The starting design is an 87-residue minibinder with four strands and a helix. Its target is a WGR domain-containing protein from Spirochaetaceae, possibly just one domain of it.

Target sequence: MMISLYARNKNGAARYVTITDRQGNLFGYKTLTVTTGSDFLATRERNFTYATEAEMQRALRGMIDRRLRKGYSVLYSFFAPGQYGELPERVAARQS

Starting design: MLEKLKFKAISFNNGGKEAYALIAALGNFHLPSILDEDLKLVEQGFRIFHKSSFKSLGEDELTPEEREVYDYVKENAAEIVKEALKQ

In silico complex, binder last:
Amino acid sequence: MMISLYARNKNGAARYVTITDRQGNLFGYKTLTVTTGSDFLATRERNFTYATEAEMQRALRGMIDRRLRKGYSVLYSFFAPGQYGELPERVAARQS
Amino acid sequence: MLEKLKFKAISFNNGGKEAYALIAALGNFHLPSILDEDLKLVEQGFRIFHKSSFKSLGEDELTPEEREVYDYVKENAAEIVKEALKQ
């Protein structure tokens, strides 16, 4: 999955957040990579590792929902069919 | 014209298969594309936009310069991604 979100701050500058899951998780761990910045080609990356798929999906939903509540819009997203429950439909309804 | 053109490639997991988002940027113009695990272009121009407004553009709304970028990426996507991933 990949999702990119954006918002404008009060100064008119854009903020970008991109969230991806990692291909080829070794040792059964699940990883989300969060890339943030003020440029669309954002350069700050943080990785979050989870013991289970359920924990990773809960964290992903929280990351997305928190930003949507703060006024972020969905720039674009890609989800594999049948993954992440209702999240793909919710995200598609919020695409700007 | 192409001297100002920048690329970023982002790998992600698409249902257990590797996929790539390729972002082409020419100043204000932004063009995202998706490639599959074999580096075949799967989708292009699903969200063409200008950074200043986040306004979506249709393929028929591109300037000649923006059209050149669109076509360049379409014809060279695999090689662009390979090079961008070395960074």

The binder meets the target mainly with its strands. On the first, F12 rests against target M1, M2, T20 and F78, while N13 makes backbone-to-backbone hydrogen bonds with target M1 and D21. The other strands cover target F40, L75, Y76 and F78, and the binder's loop residue F54 reaches the area around target Y6 and Y16.

All structures and outcomes here are computed predictions about the interface, not measurements. Every mutation is in the binder, and each mutant is made from, and compared with, the best design so far.

## Mutant 1: R47K

Q: Binder R47, on strand 4, lies against target L75 and Y76 and hydrogen-bonds to L75 and S96. What does R47K do?

A: Predicted binding is essentially unchanged, and the starting design stays. Lysine keeps the packing and a bond to the target's S96 backbone, so another long, positive side chain seems an adequate substitute.

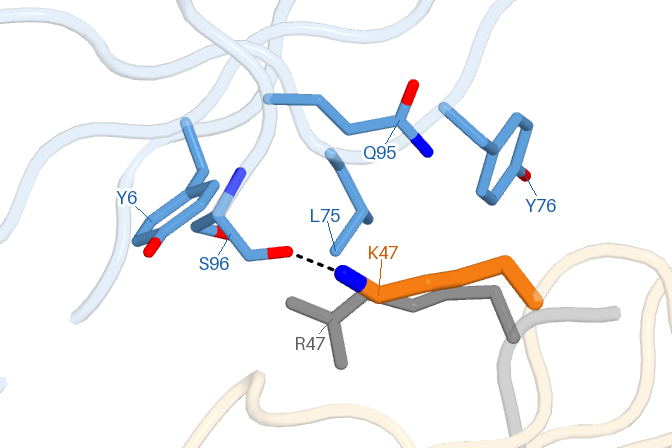
R47K near target L75, Y76 and S96, with the old side chain gray, the new one orange and target residues blue. Throughout, dashed lines are the polar contacts of just the one model drawn; only those that persist from model to model count as bonds in the text.

## Mutant 2: F46L, K51Y

Q: Binder F46, on strand 4, contacts target Y76 and F78, while loop residue K51 grazes target Y16. How do F46L and K51Y fare together?

A: The pair comes out far behind in the prediction and is dropped. The mutant has no reliable modelled position on the target, so its contacts cannot show which mutation is responsible.

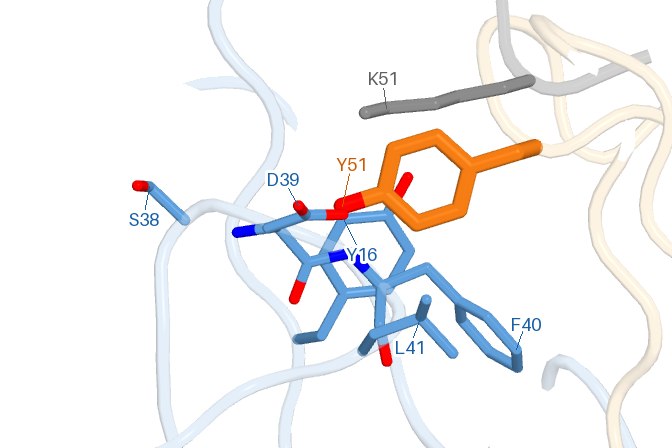
K51Y overlaid on the earlier design's pose, near target Y16, D39 and F40.

## Mutant 3: P32I

Q: Binder P32, on strand 3, touches target Y76. What follows from P32I?

A: Predicted binding is improved, and P32I is carried forward. Isoleucine reaches target F40 as well as Y76. Binder I34 and G45 also gain contact with target Y76, and binder V42 with target F78. A branched hydrophobic side chain probably fills the space between the aromatic rings better, and it suits a strand better than proline does.

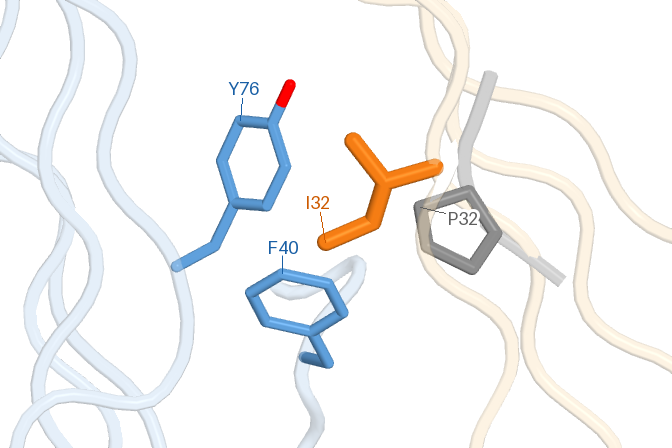
P32I beside target F40 and Y76.

## Mutant 4: F12W, I34L, F54L

Q: Binder F12 sits against target M1, M2, T20 and F78, binder I34 against target Y76 and F78, and binder F54 against target Y6, R8, A14 and Y16. What happens with F12W, I34L and F54L?

A: Predicted binding is greatly reduced, so all three are discarded. W12 keeps the same partners, but L34 loses target Y76, and L54 touches only target Y6 and L75. Thinner packing may be the cause, though no single mutation can be blamed.

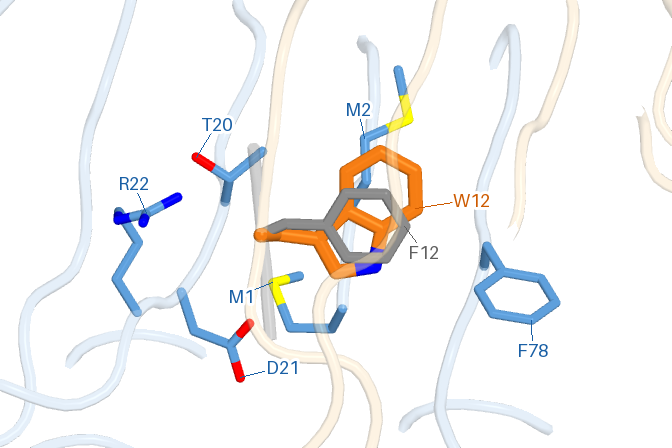
F12W among target M1, M2, T20 and F78.

## Mutant 5: I23E

Q: Binder I23, on strand 2, rests on target F40 and L41. What is the effect of I23E?

A: This mutant comes out behind in the prediction and is not kept. Glutamate still touches target F40, but binder positions 8, 23 and 25 all lose target L41. A negative charge is probably unwelcome beside this hydrophobic loop, which also carries target D39.

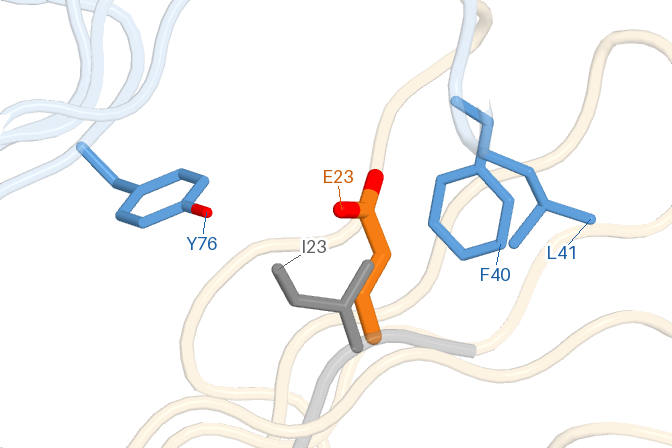
I23E next to target F40 and L41.

## Mutant 6: S11P, I23Q, F46Y

Q: Binder S11 skims target T20, D21 and R22, binder I23 contacts target F40 and L41, and binder F46 now has no consistent partner. How does the combination S11P, I23Q and F46Y compare?

A: It comes out ahead in the prediction, and all three are carried forward. P11 meets target R22, Q23 retains target F40, and Y46 brushes target Y76. Binder E18 gains a salt bridge to target R22, and binder I10 reaches target T18. Proline may steady the first strand's placement, but the credit cannot be divided. Glutamine gives up target L41 just as glutamate did, which hints that charge was the earlier problem.

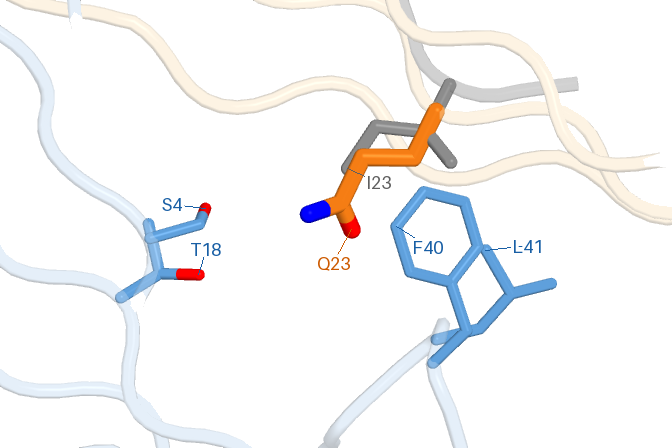
I23Q near target T18, F40 and L41.

## Mutant 7: K51R

Q: Binder K51 now makes a backbone hydrogen bond with target R8. What does K51R bring?

A: The prediction hardly moves, so lysine stays. Arginine only skims target A14, Y16 and S38, apparently offering no useful new grip.

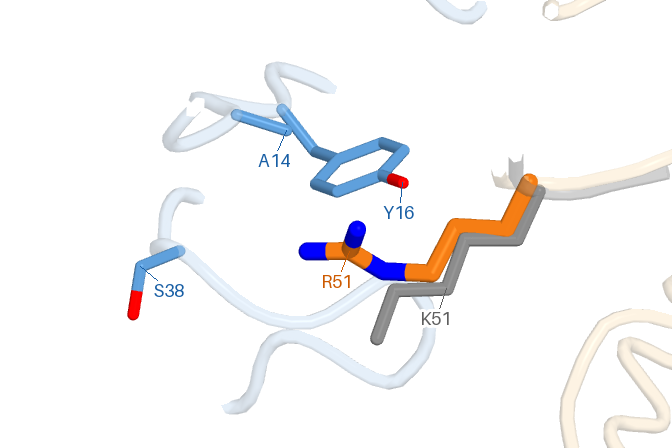
K51R near target A14, Y16 and S38.

## Mutant 8: N14F

Q: Binder N14, on strand 1, lightly touches target F78 and A80. How does N14F fare?

A: Predicted binding is reduced, and the mutation is dropped. The ring does settle against target F78, F79 and A80, so the contacts do not explain the result. More contact need not mean a better interface.

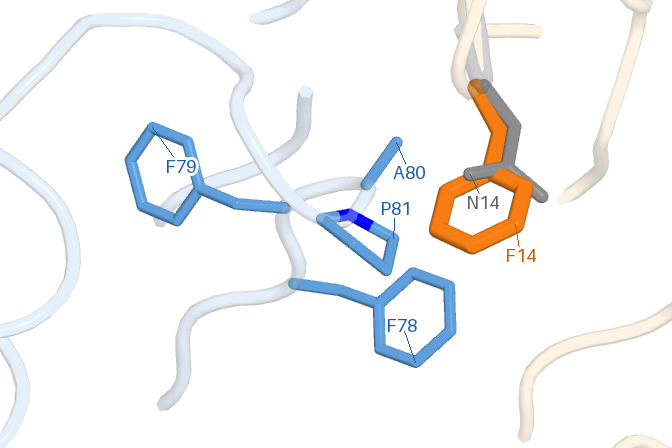
N14F beside target F78, F79 and A80.

## Mutant 9: N14H, K51W

Q: With binder N14 grazing target F78 and A80, and binder K51 bonded to target R8, what do N14H and K51W do?

A: Predicted binding stays about level, and neither is kept. H14 lies against target F78 and A80, while W51 keeps the bond and adds target Y16, D39 and F40. Binder I10 and N13 lose target T20 and Q23 respectively, so gains and losses may cancel.

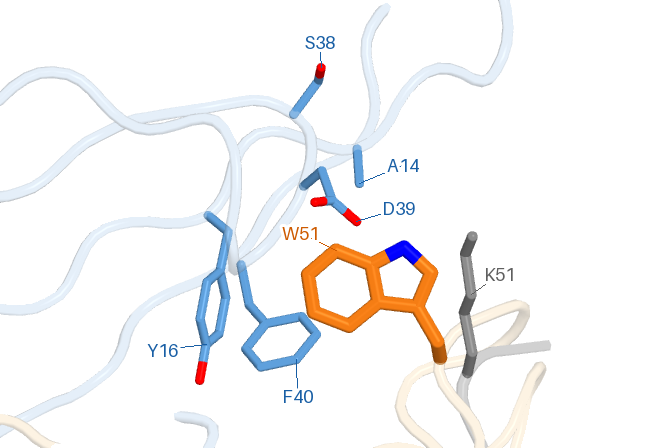
K51W near target Y16, D39 and F40.

## Mutant 10: P11A, N13K

Q: Binder P11 contacts target R22. Binder N13 hydrogen-bonds to target M1, D21 and Q83 and lies along target D21 to Q23. What comes of P11A and N13K?

A: The pair falls behind in the prediction and is set aside. K13 keeps the backbone pairing but loses target Q83, and A11 only grazes target T20 and R22. Binder E18's salt bridge also disappears, perhaps because lysine brings a positive charge close to target R22, or because the proline is gone.

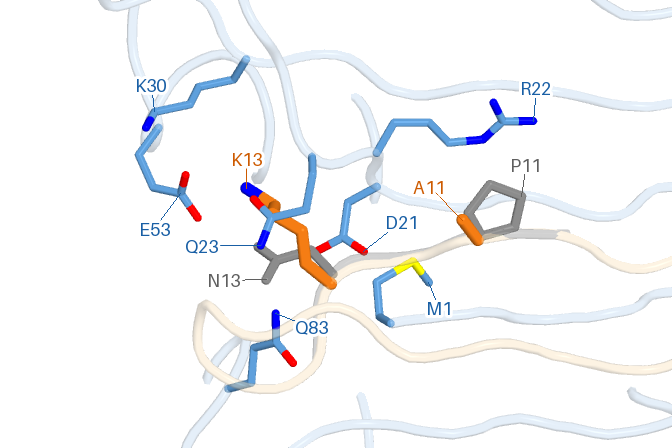
N13K and P11A near target M1, D21, R22, Q23 and Q83.

## Mutant 11: H30G

Q: Binder H30, on strand 3, leans on target F40. What happens when H30G removes its side chain?

A: Predicted binding is about the same, and the mutation is not adopted here. Glycine has only faint contact with target F40, while binder K51 gains a salt bridge to target D39. The histidine ring appears dispensable.

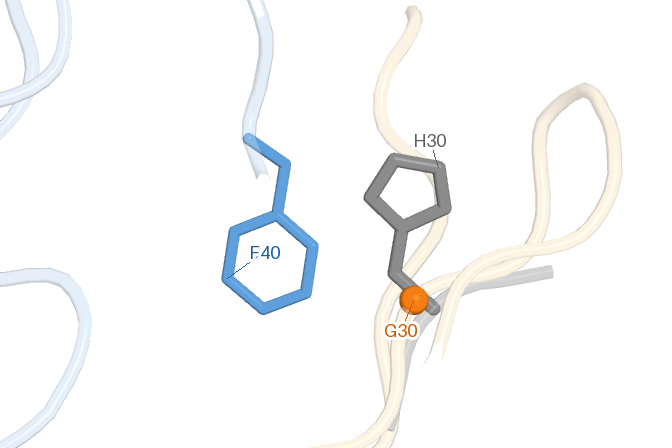
H30G beside target F40.

## Mutant 12: P11Q, N13K, H30Y

Q: Binder P11 touches target R22, binder N13 bonds to target M1, D21 and Q83, and binder H30 meets target F40. What is the result of P11Q, N13K and H30Y?

A: Predicted binding is sharply reduced, and none is kept. Y30 still meets target F40, but Q11 barely reaches target R22. K13 keeps its backbone pairing while losing target Q83 and some contact with D21, and binder E18's salt bridge goes again. The echo of mutant 10 points toward positions 11 and 13, without clearing the tyrosine.

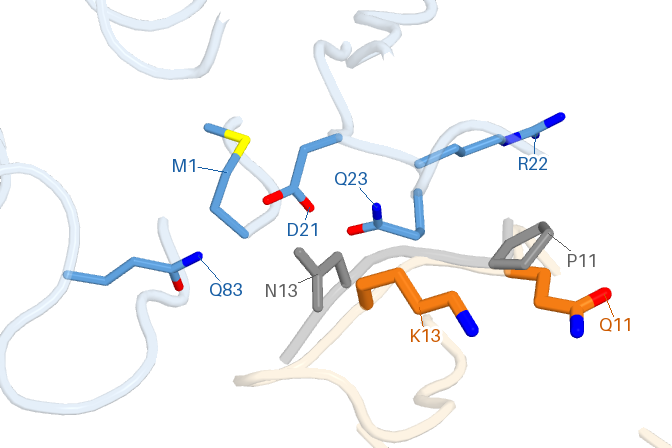
N13K and P11Q near target M1, D21, R22, Q23 and Q83.

## Mutant 13: H30G, R47K

Q: Binder H30 rests on target F40, and binder R47 engages target L75, Y76 and S96. What do H30G and R47K do together?

A: Predicted binding is improved, and both are carried forward. K47 retains arginine's partners, and G30 just brushes target F40. Binder K51 gains target F40 and a salt bridge to D39, and binder Y46 makes a backbone hydrogen bond with target Y76, although binder P11 and E18 lose target R22. Each mutation was neutral alone, R47K in an earlier design, so the benefit seems to depend on context. The smaller side chains may let the binder settle differently.

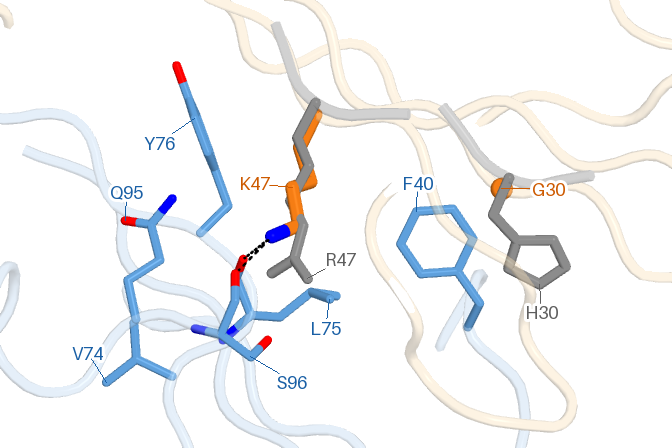
R47K and H30G with target F40, L75, Y76 and S96.

## Mutant 14: A21I

Q: Binder A21, on strand 2, touches target M2. How does A21I compare?

A: The two come out roughly even in the prediction, so alanine stays. Isoleucine contacts the same methionine, suggesting that extra bulk fits here but has little to gain.

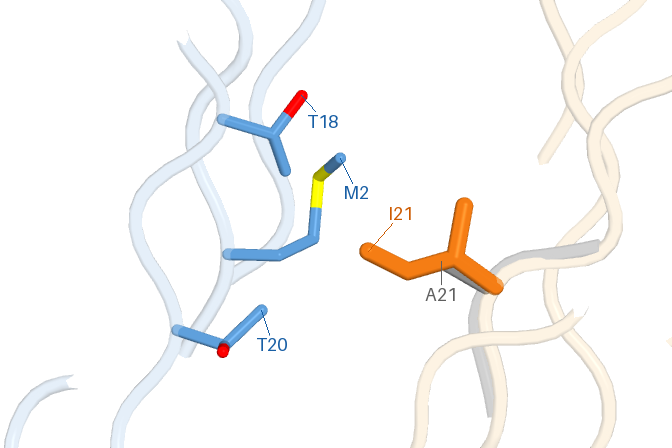
A21I near target M2, T18 and T20.

## Mutant 15: K8W, F49M

Q: Binder K8, on strand 1, touches target A42 and forms a salt bridge with E45. Binder F49, on strand 4, contacts target F40 and L75. What follows from K8W and F49M?

A: This mutant comes out far behind in the prediction and is discarded. W8 reaches target T35 and A42 but cannot form the salt bridge. M49 keeps the same neighbors with a flexible chain in place of a flat ring. Either change could be costly.

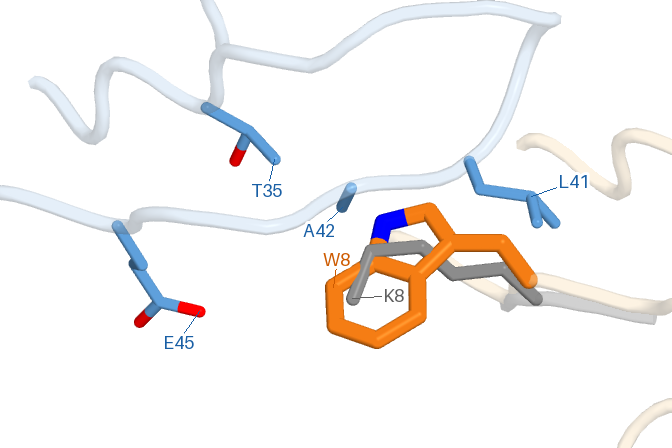
K8W near target T35, A42 and E45.

## Mutant 16: I34Y, G45F, F54Y

Q: Binder I34 contacts target Y76 and F78, binder loop residue G45 skims target Y76, and binder F54 lies against target Y6, R8 and Y16. How do I34Y, G45F and F54Y fare?

A: Predicted binding is greatly reduced, and the set is dropped. No trustworthy arrangement of the complex emerges. All three side chains grow, so crowding is possible, but that remains a guess.

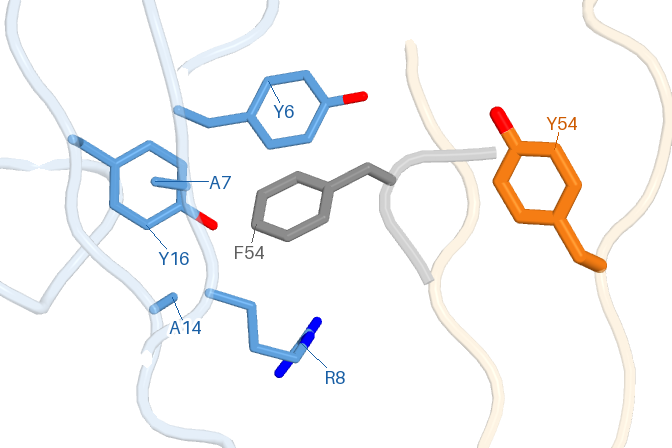
F54Y overlaid on the earlier design's pose, near target Y6, R8 and Y16.

## Mutant 17: F54G, A84L

Q: Binder F54 covers target Y6, R8 and Y16, while binder A84, in the helix, has no regular target contact. What do F54G and A84L do?

A: The prediction puts this mutant behind, so neither is kept. G54 only grazes target Y6, L75 and S96, and L84 still has no regular partner. Losing the ring is the likelier cause, though the helix mutation is not tested alone.

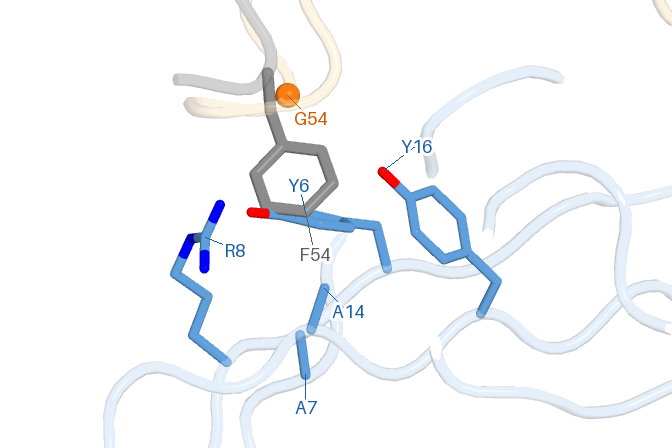
F54G near target Y6, R8 and Y16.

## Mutant 18: D38N

Q: Binder D38 sits in a loop without any lasting target contact. What is the effect of D38N?

A: Predicted binding is effectively unchanged, and aspartate stays. Asparagine finds no partner either, so this charge probably matters little to the interface.

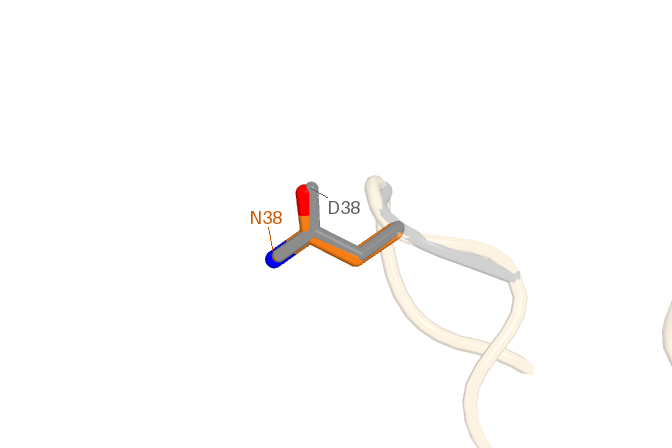
D38N, with no target residue close enough to be drawn.

## Mutant 19: F12V

Q: Binder F12 nestles among target M1, M2, T20 and F78. What happens with F12V?

A: Predicted binding is reduced, and phenylalanine stays. Valine keeps only target T20, evidently being too short to reach the methionines and F78.

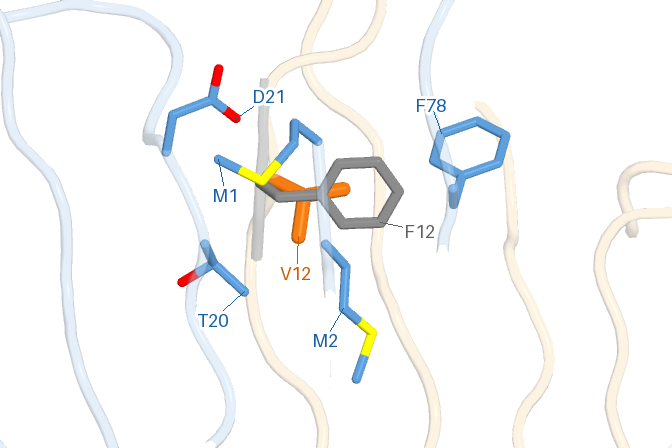
F12V among target M1, M2, T20 and F78.

## What this target wants

The best design overall is mutant 13, far ahead of the start in the prediction and with a confidently modelled interface. It carries S11P, I23Q, H30G, P32I, F46Y and R47K.

Final design: MLEKLKFKAIPFNNGGKEAYALQAALGNFGLISILDEDLKLVEQGYKIFHKSSFKSLGEDELTPEEREVYDYVKENAAEIVKEALKQ

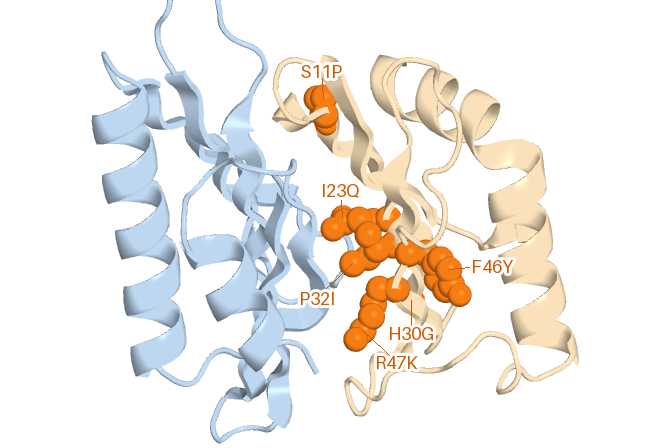
The whole final complex, with the target pale blue, the binder pale orange and side chains that differ from the start as orange spheres.

The predictions favor a first strand that pairs with the backbone of target M1 and D21 at binder position 13, beside a phenylalanine at 12 that spans target M1, M2, T20 and F78. They also favor hydrophobic cover for target F40, L75, Y76 and F78. Isoleucine at binder position 32 is the clearest single gain, and I34 and F49 complete that surface. An aromatic ring at binder 54 appears to suit target Y6, R8 and Y16.

Around these patches, the favored design uses lysines: binder K8 pairs with target E45, binder K51 with target D39, and binder K47 bonds to the backbone of target L75 and S96. Binder P11, Q23 and Y46 are supported only as a group, and G30 and K47 as a pair.

The predictions argue against shrinking binder F12 to valine, placing a negative charge at 23, or putting phenylalanine at 14. Replacing binder P11 and N13 together is also disfavored, as is every combination tried that alters F54. The substitutions tried alone at binder positions 21, 38 and 51 make little predicted difference.